Biochemist: This site mixes exposed strands and hydrophobic patches with many acidic side chains, so a binder must cover greasy surface while satisfying the polar groups beside it. The target is immunity protein Imm1 from Micromonospora.

Target sequence: MMSFRAVWTVLNPEGEPSGGEMVVRDPADIDRLIAALSEPGATAAMVHHSGRPKVYDEDLGEVPDHDMTIGVWQGFGYLSFADLDHDFAHLDGVPGSPGFAADYAEYPAGSGVTLQELRAALAEFLESAQRPTRVNWREPM

Starting minibinder: MRRRRYKILRFILDLRNSPDGEEIVEEIKRILKKKYPEAEIISYFGAGGTHVISAKISEDASPNDKLTIWADGGEPITKEFIERLERIIERL

Structure prediction before any mutation:
């Protein structure tokens, strides 16, 4: 069964940070994840897909073979992705989309897409375990 | 050869089957503080029993220079795993 796990921080303006976590197994879960990441104070999610192997590193042990983040900000969706076949990249999105920086992720201006496009990209990722092809990607300069 | 400089170390731990989960978290934080005495370290539980430890360890690195270590398979976190983490941290 294909799924991906997302883990994120929710930053409280008055209190300790708290966390969110979700296993995404179907499109309704994608909708719930997007809604959760849309909440005030939510950061970008770190993502690990169950269909991808772990690789052994002599120093780090078993680690995922890919790195993905998901962000939602001001009505735009953001992704970053890297694996052995793809150097680190952000989406090449809507030119007017704002930049978005969170805890451990930074998305440049122009890298946001509509939430409908984000949803479709995540549905593709869920099924394929591969970098989504229905969106465009740009490596940082 | 390019040198990797990490700004953030993150540990994503599934502690559902680790009865001493809080002690495990405090030990990891102690190991991080030993190597990085001035690190800004935060930790918290997520909704599914996942515990996240996040340490900002370099002011000079890009925000995209991060290392994430996932121990999220549900297996108990062992002393051997903690010792391996300590070795990883010492080599950074």
């Amino acid at each position: 069964m294909m799924s991906f796990r997302a883990v994120w921080t929710v930053l409280n303006p008055e209190g300790e940070p708290s966390g969110g976590e979700m296993v995404v197994r179907d499109p309704a879960d994608i909708d719930r994840l997007i809604a959760a990441l849309s909440e005030p104070g939510a950061t970008a999610a770190m993502v690990h897909h169950s269909g991808r192997p772990k690789v052994y590193d002599e120093d780090l042990g078993e680690v995922p073979d890919h790195d993905m983040t998901i962000g939602v900000w001001q009505g735009f969706g953001y992704l970053s992705f890297a694996d052995l076949d793809h150097d680190f990249a952000h989406l090449d999105g809507v030119p007017g989309s704002p930049g978005f920086a969170a805890d451990y992720a930074e998305y440049p201006a122009g890298s946001g897409v509509t939430l409908q496009e984000l949803r479709a990209a995540l549905a593709e990722f869920l099924e394929s375990a591969q970098r989504p092809t229905r969106v465009n990607w740009r490596e940082p300069m | 050869m390019r040198r990797r400089r990490y700004k953030i170390l993150r540990f994503i731990l599934d502690l559902r089957n680790s009865p001493d989960g809080e002690e495990i978290v405090e030990e990891i934080k102690r190991i991080l503080k030993k190597k990085y005495p001035e690190a800004e370290i935060i930790s918290y539980f997520g909704a599914g029993g996942t515990h996240v430890i996040s340490a900002k360890i370099s002011e000079d690195a890009s925000p995209n220079d991060k290392l994430t270590i996932w121990a999220d398979g549900g297996e108990p976190i062992t002393k051997e795993f903690i010792e391996r983490l300590e070795r990883i941290i010492e080599r950074l």

Structural biologist: All the structures and binding effects we discuss are computed, not measured.

Biochemist: The first step is G to A at position 46, in the binder's second strand, where glycine grazes target G19. What happens?

Structural biologist: It ranks about the same, so the starting design remains the current lead. The methyl rests on target G19, but binder G48 loses its backbone hydrogen bond to target E21, perhaps cancelling any gain.

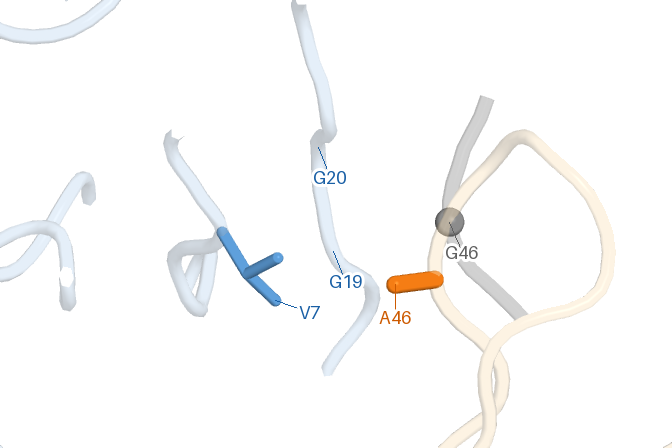
G to A at position 46 near target V7, G19 and G20, with the old side chain gray, the new orange and target residues blue. Only one of the repeated predictions is pictured each time, with dashes for its possible hydrogen bonds; the discussion ignores those that don't recur across predictions.

Biochemist: What about I to V at position 12? That first-strand isoleucine lies against target V7 and M46.

Structural biologist: This is expected to enhance affinity and is kept. Valine retains only target V7, while binder V52 also reaches that residue, and binder Y44 and W70 gain hydrogen bonds to target W8 and K54. A smaller side chain may let the sheet settle better.

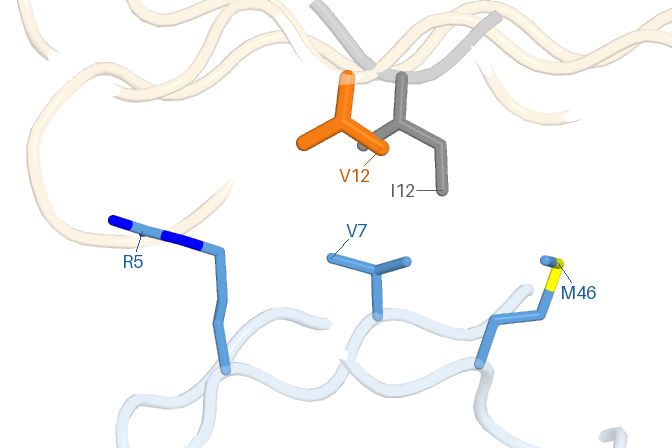
I to V at position 12, with target R5, V7 and M46.

Biochemist: Next come D to N at position 72 and R to H at position 91. The loop aspartate pairs with target R5 and hydrogen-bonds to target H48; the second-helix arginine pairs with target D59.

Structural biologist: The variant ranks far lower, with no reliable placement on the target. Losing both salt bridges is a plausible cause, though their shares cannot be separated.

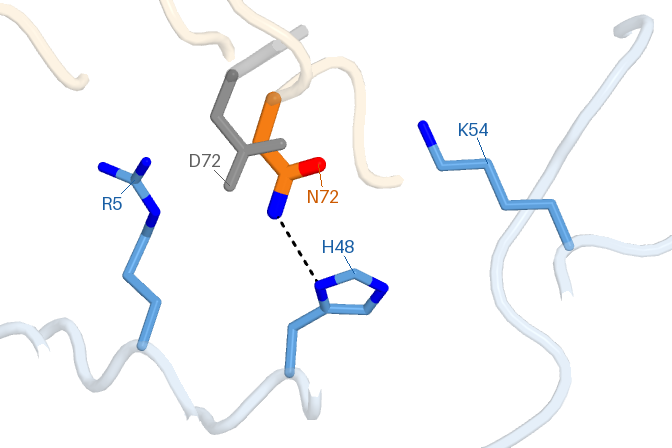
D to N at position 72, with target R5, H48 and K54.

Biochemist: And L to F at position 67, in the fourth strand, where leucine contacts target L60?

Structural biologist: It ranks higher and becomes the current lead. Phenylalanine keeps that contact, while binder R10 gains contacts with target V7 and W8, including a hydrogen bond to the V7 backbone. The benefit may be indirect.

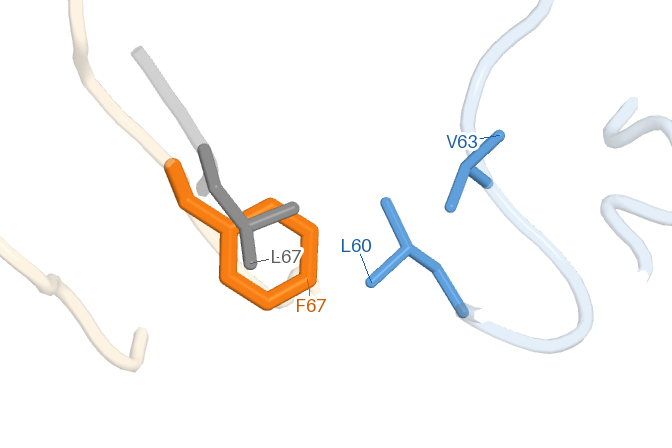
L to F at position 67, with target L60 and V63.

Biochemist: Take A to P at position 47 with K to R at position 56. The loop alanine's backbone hydrogen-bonds to target E21; the third-strand lysine has no lasting target contact.

Structural biologist: Together they are expected to reduce affinity greatly. Arginine pairs with target D103, but proline only skims target G19 through E21. Proline lacks an amide hydrogen, which may explain the lost bonds, but it cannot be assigned the whole decline.

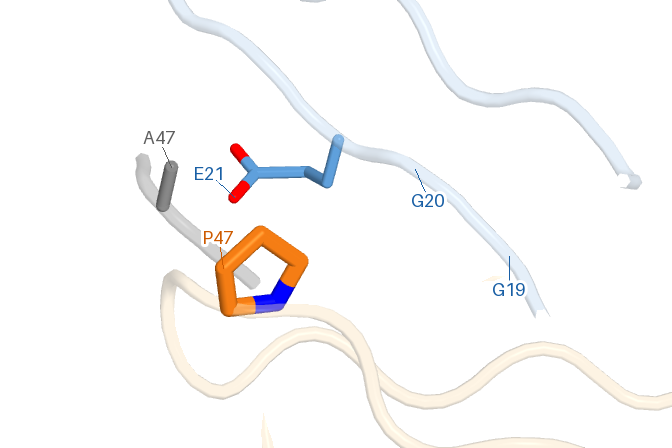
A to P at position 47, with target G19, G20 and E21.

Biochemist: What does K to R at position 56 do alone, replacing that same unengaged lysine?

Structural biologist: It also ranks far lower. The salt bridge to target D103 forms, but binder R10's hydrogen bond and V12's contact with target V7 disappear. In this background, the new pairing may compromise the fit elsewhere.

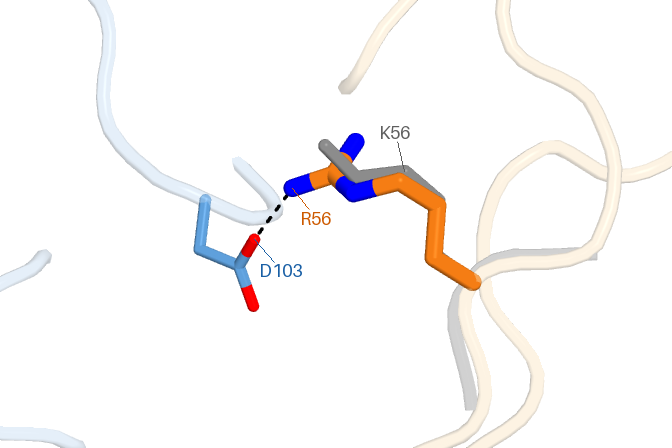
K to R at position 56 near target D103, with the old binder overlaid on the new pose.

Biochemist: Consider N to Q at position 64 and K to E at position 66. The loop asparagine hydrogen-bonds to target E106's backbone; the fourth-strand lysine touches target M46 and Y104 and pairs with target D67.

Structural biologist: That pair is expected to reduce affinity. Glutamine finds no stable partner, and glutamate keeps only target M46. Placing negative charge near target D67 probably hurts, although neither mutation is isolated.

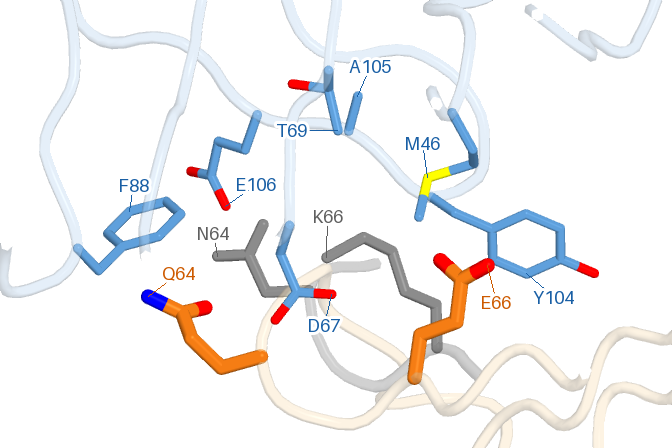
K to E at position 66 and N to Q at position 64, with target residues including M46, D67, Y104 and E106.

Biochemist: How about I to L at position 57, a loop residue without persistent target contact?

Structural biologist: It ranks far lower. Leucine also stays off the target, yet the pose shifts and binder R10 leaves target V7. Local contacts do not explain why.

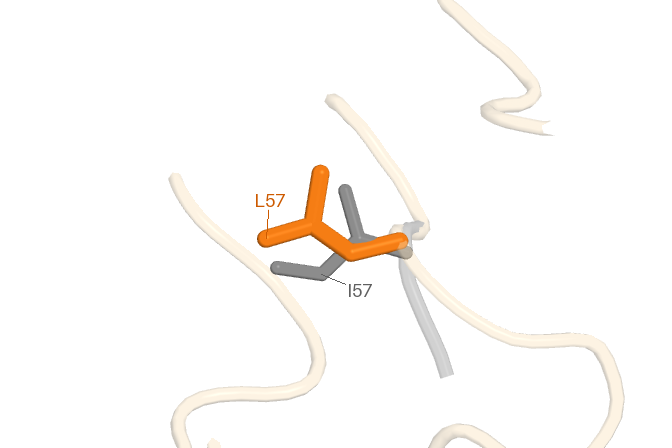
I to L at position 57, with the old binder overlaid on the new pose.

Biochemist: Then I to V at position 42 with R to Q at position 91? The second-strand isoleucine brushes target P17; the arginine now touches target D59 and hydrogen-bonds to its backbone.

Structural biologist: A large reduction in affinity is expected, and no dependable pose emerges. Removing positive charge beside target D59 may matter, but valine could contribute.

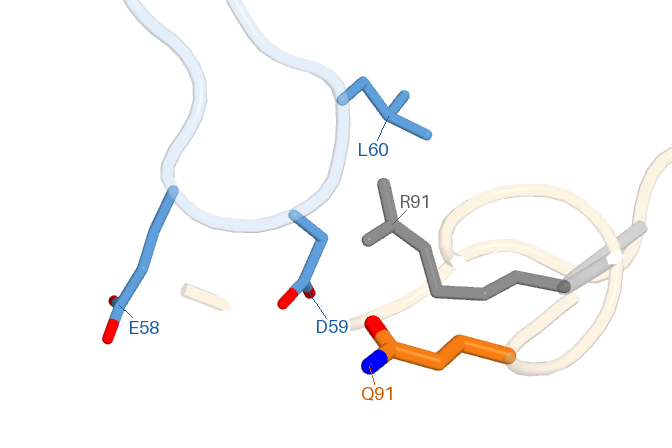
R to Q at position 91, with target E58, D59 and L60.

Biochemist: And Y to F at position 6 with R to D at position 91? The loop tyrosine grazes target L60, and the arginine holds target D59.

Structural biologist: This ranks far lower, again without a trustworthy pose. Aspartate could repel the target's acidic loop. Every replacement of binder R91 accompanies a steep decline, though always alongside another mutation.

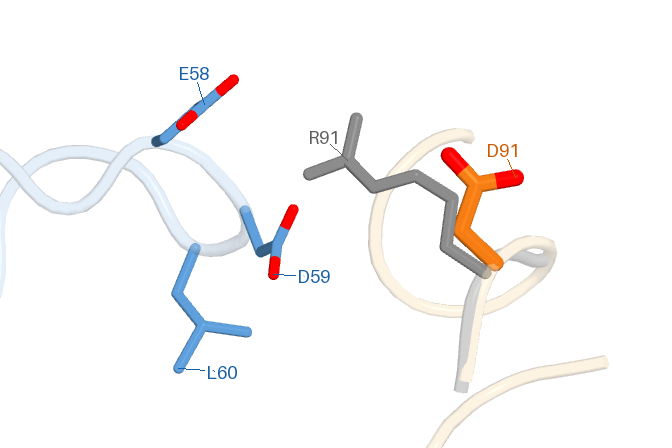
R to D at position 91 near target E58, D59 and L60, with the variant overlaid on the earlier pose.

Biochemist: Now K to R at position 56 comes with N to E at position 64. The lysine has no regular partner, while the asparagine bonds to target E106's backbone.

Structural biologist: The combination is expected to enhance affinity, and both mutations carry forward. Arginine pairs with target D103, glutamate makes no steady contact, and binder E40 reaches target P17. Since arginine alone ranks far lower, glutamate makes the difference here, though its contacts do not reveal how.

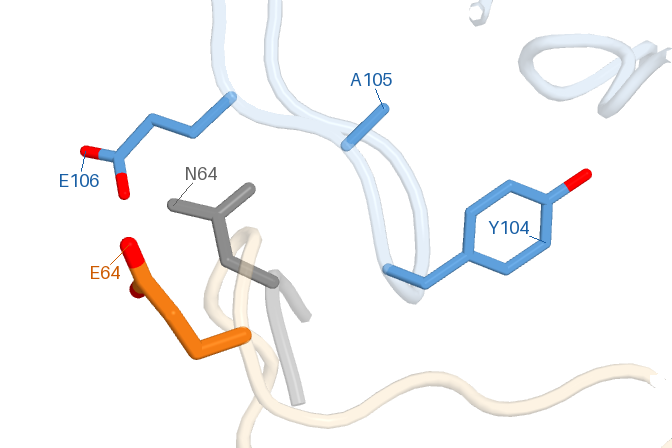
N to E at position 64, with target Y104, A105 and E106.

Biochemist: What does G to A at position 46 do in the current lead, where glycine just reaches target E21?

Structural biologist: This time it ranks far lower. Alanine meets target G20, the pose shifts, and binder R10 and V12 lose target V7. This arrangement seems to lack room for a methyl that the starting design tolerates.

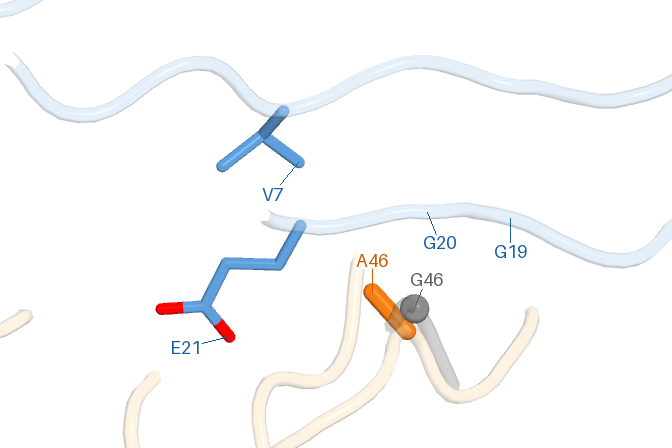
G to A at position 46 near target V7 and G19 through E21, with the old binder overlaid on the new pose.

Biochemist: Suppose A to P at position 47 joins A to K at position 71. The former alanine bonds to target E21; the latter, in the fourth strand, brushes target K54.

Structural biologist: They are expected to reduce affinity sharply. Proline loses the hydrogen bonds, lysine finds no partner, and the shifted pose brings binder R16 near the like-charged target R5. Either mutation could contribute.

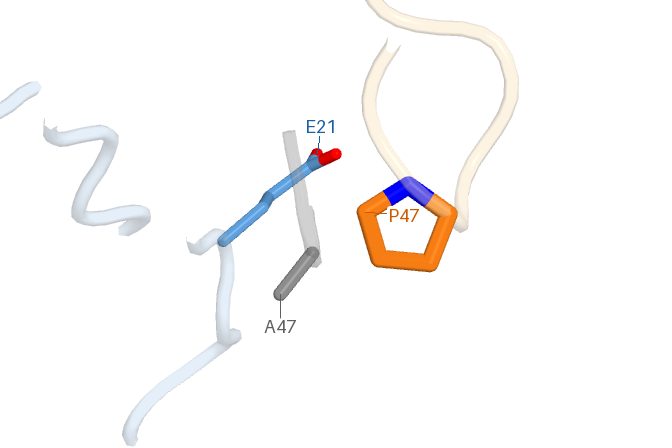
A to P at position 47 near target E21, with the old binder overlaid on the new pose.

Biochemist: And A to P at position 47 with I to L at position 57? Only the alanine has a steady partner, target E21.

Structural biologist: The design ranks far lower and cannot be placed with confidence. Disrupted backbone pairing may compound the harm that leucine shows alone in an earlier background.

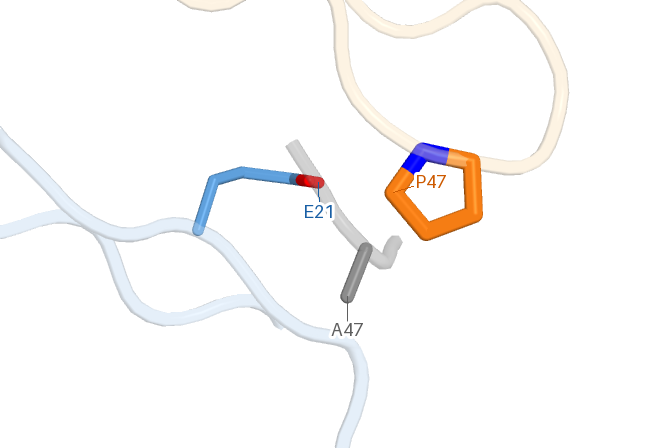
A to P at position 47 near target E21, with the variant overlaid on the earlier pose.

Biochemist: What about F to L at position 45 and F to L at position 67? The former, in the second strand, has no sustained target contact; the latter rests on target L60.

Structural biologist: This ranks higher and becomes the current lead. Binder L45 stays off the target, the restored L67 keeps target L60, and binder D72 gains a salt bridge with target K54. Repacking within the binder may help, but neither mutation earns the credit alone.

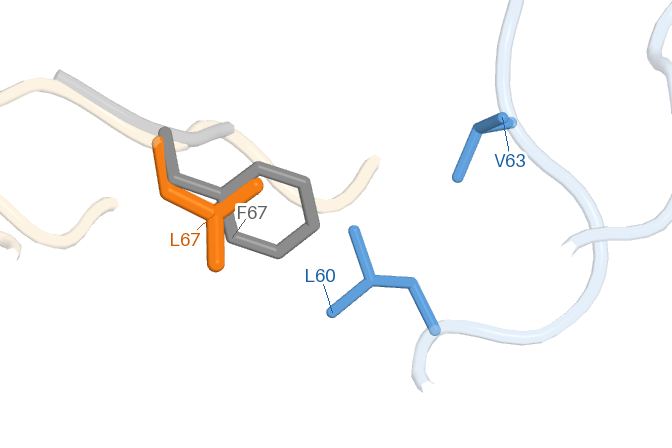
F to L at position 67, with target L60 and V63.

Biochemist: Take I to F at position 8 and T to S at position 50. The first-strand isoleucine touches target D103 and Y104; the third-strand threonine touches target R5 and hydrogen-bonds to target E21.

Structural biologist: Predicted affinity is essentially unchanged, so the current lead stays. Phenylalanine lies on target M46 and Y104, and serine hydrogen-bonds to target R5 instead. These look like even exchanges.

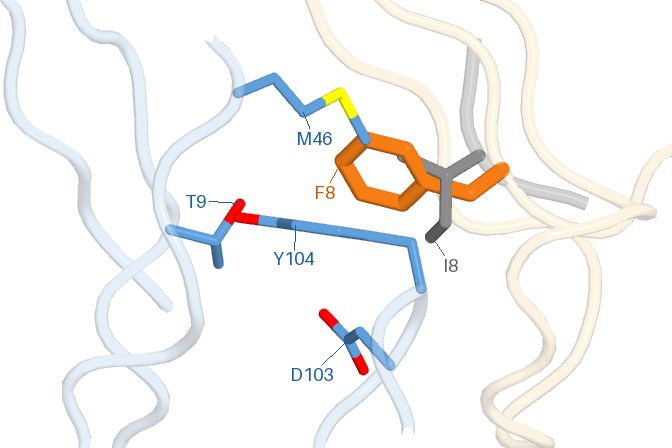
I to F at position 8, with target T9, M46, D103 and Y104.

Biochemist: Which design is best overall?

Structural biologist: The one carrying V12, L45, R56 and E64. It ranks far higher than the start, with a confidently predicted interface.

Final sequence: MRRRRYKILRFVLDLRNSPDGEEIVEEIKRILKKKYPEAEIISYLGAGGTHVISARISEDASPEDKLTIWADGGEPITKEFIERLERIIERL

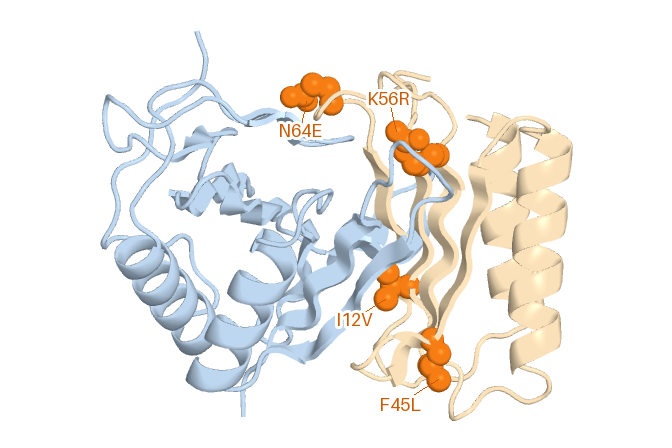
The final complex, with the target pale blue, the binder pale orange and side chains that differ from the start as orange spheres.

Biochemist: So what does this target want from a binder?

Structural biologist: The predictions favor hydrogen bonds from binder Y44 to the target's backbone, and from the backbone of binder positions 47 to 49 to target E21. They favor compact valine at 12 against target V7, a broad aromatic at 70 across target M46 through H48, and hydrophobic residues at 67 and 88 around target L60. Complementary charges surround these: binder D72 for target R5 and K54, binder R91 for target D59, and binder R56 for target D103, provided binder E64 accompanies it. Binder R10 and K66 lay long basic side chains against target Y104.

They disfavor leucine at binder position 57 and, in the later background, alanine at 46. On the less certain evidence of paired mutations, they also argue against proline at 47, an acid at 66, and removing the charges at 72 or 91.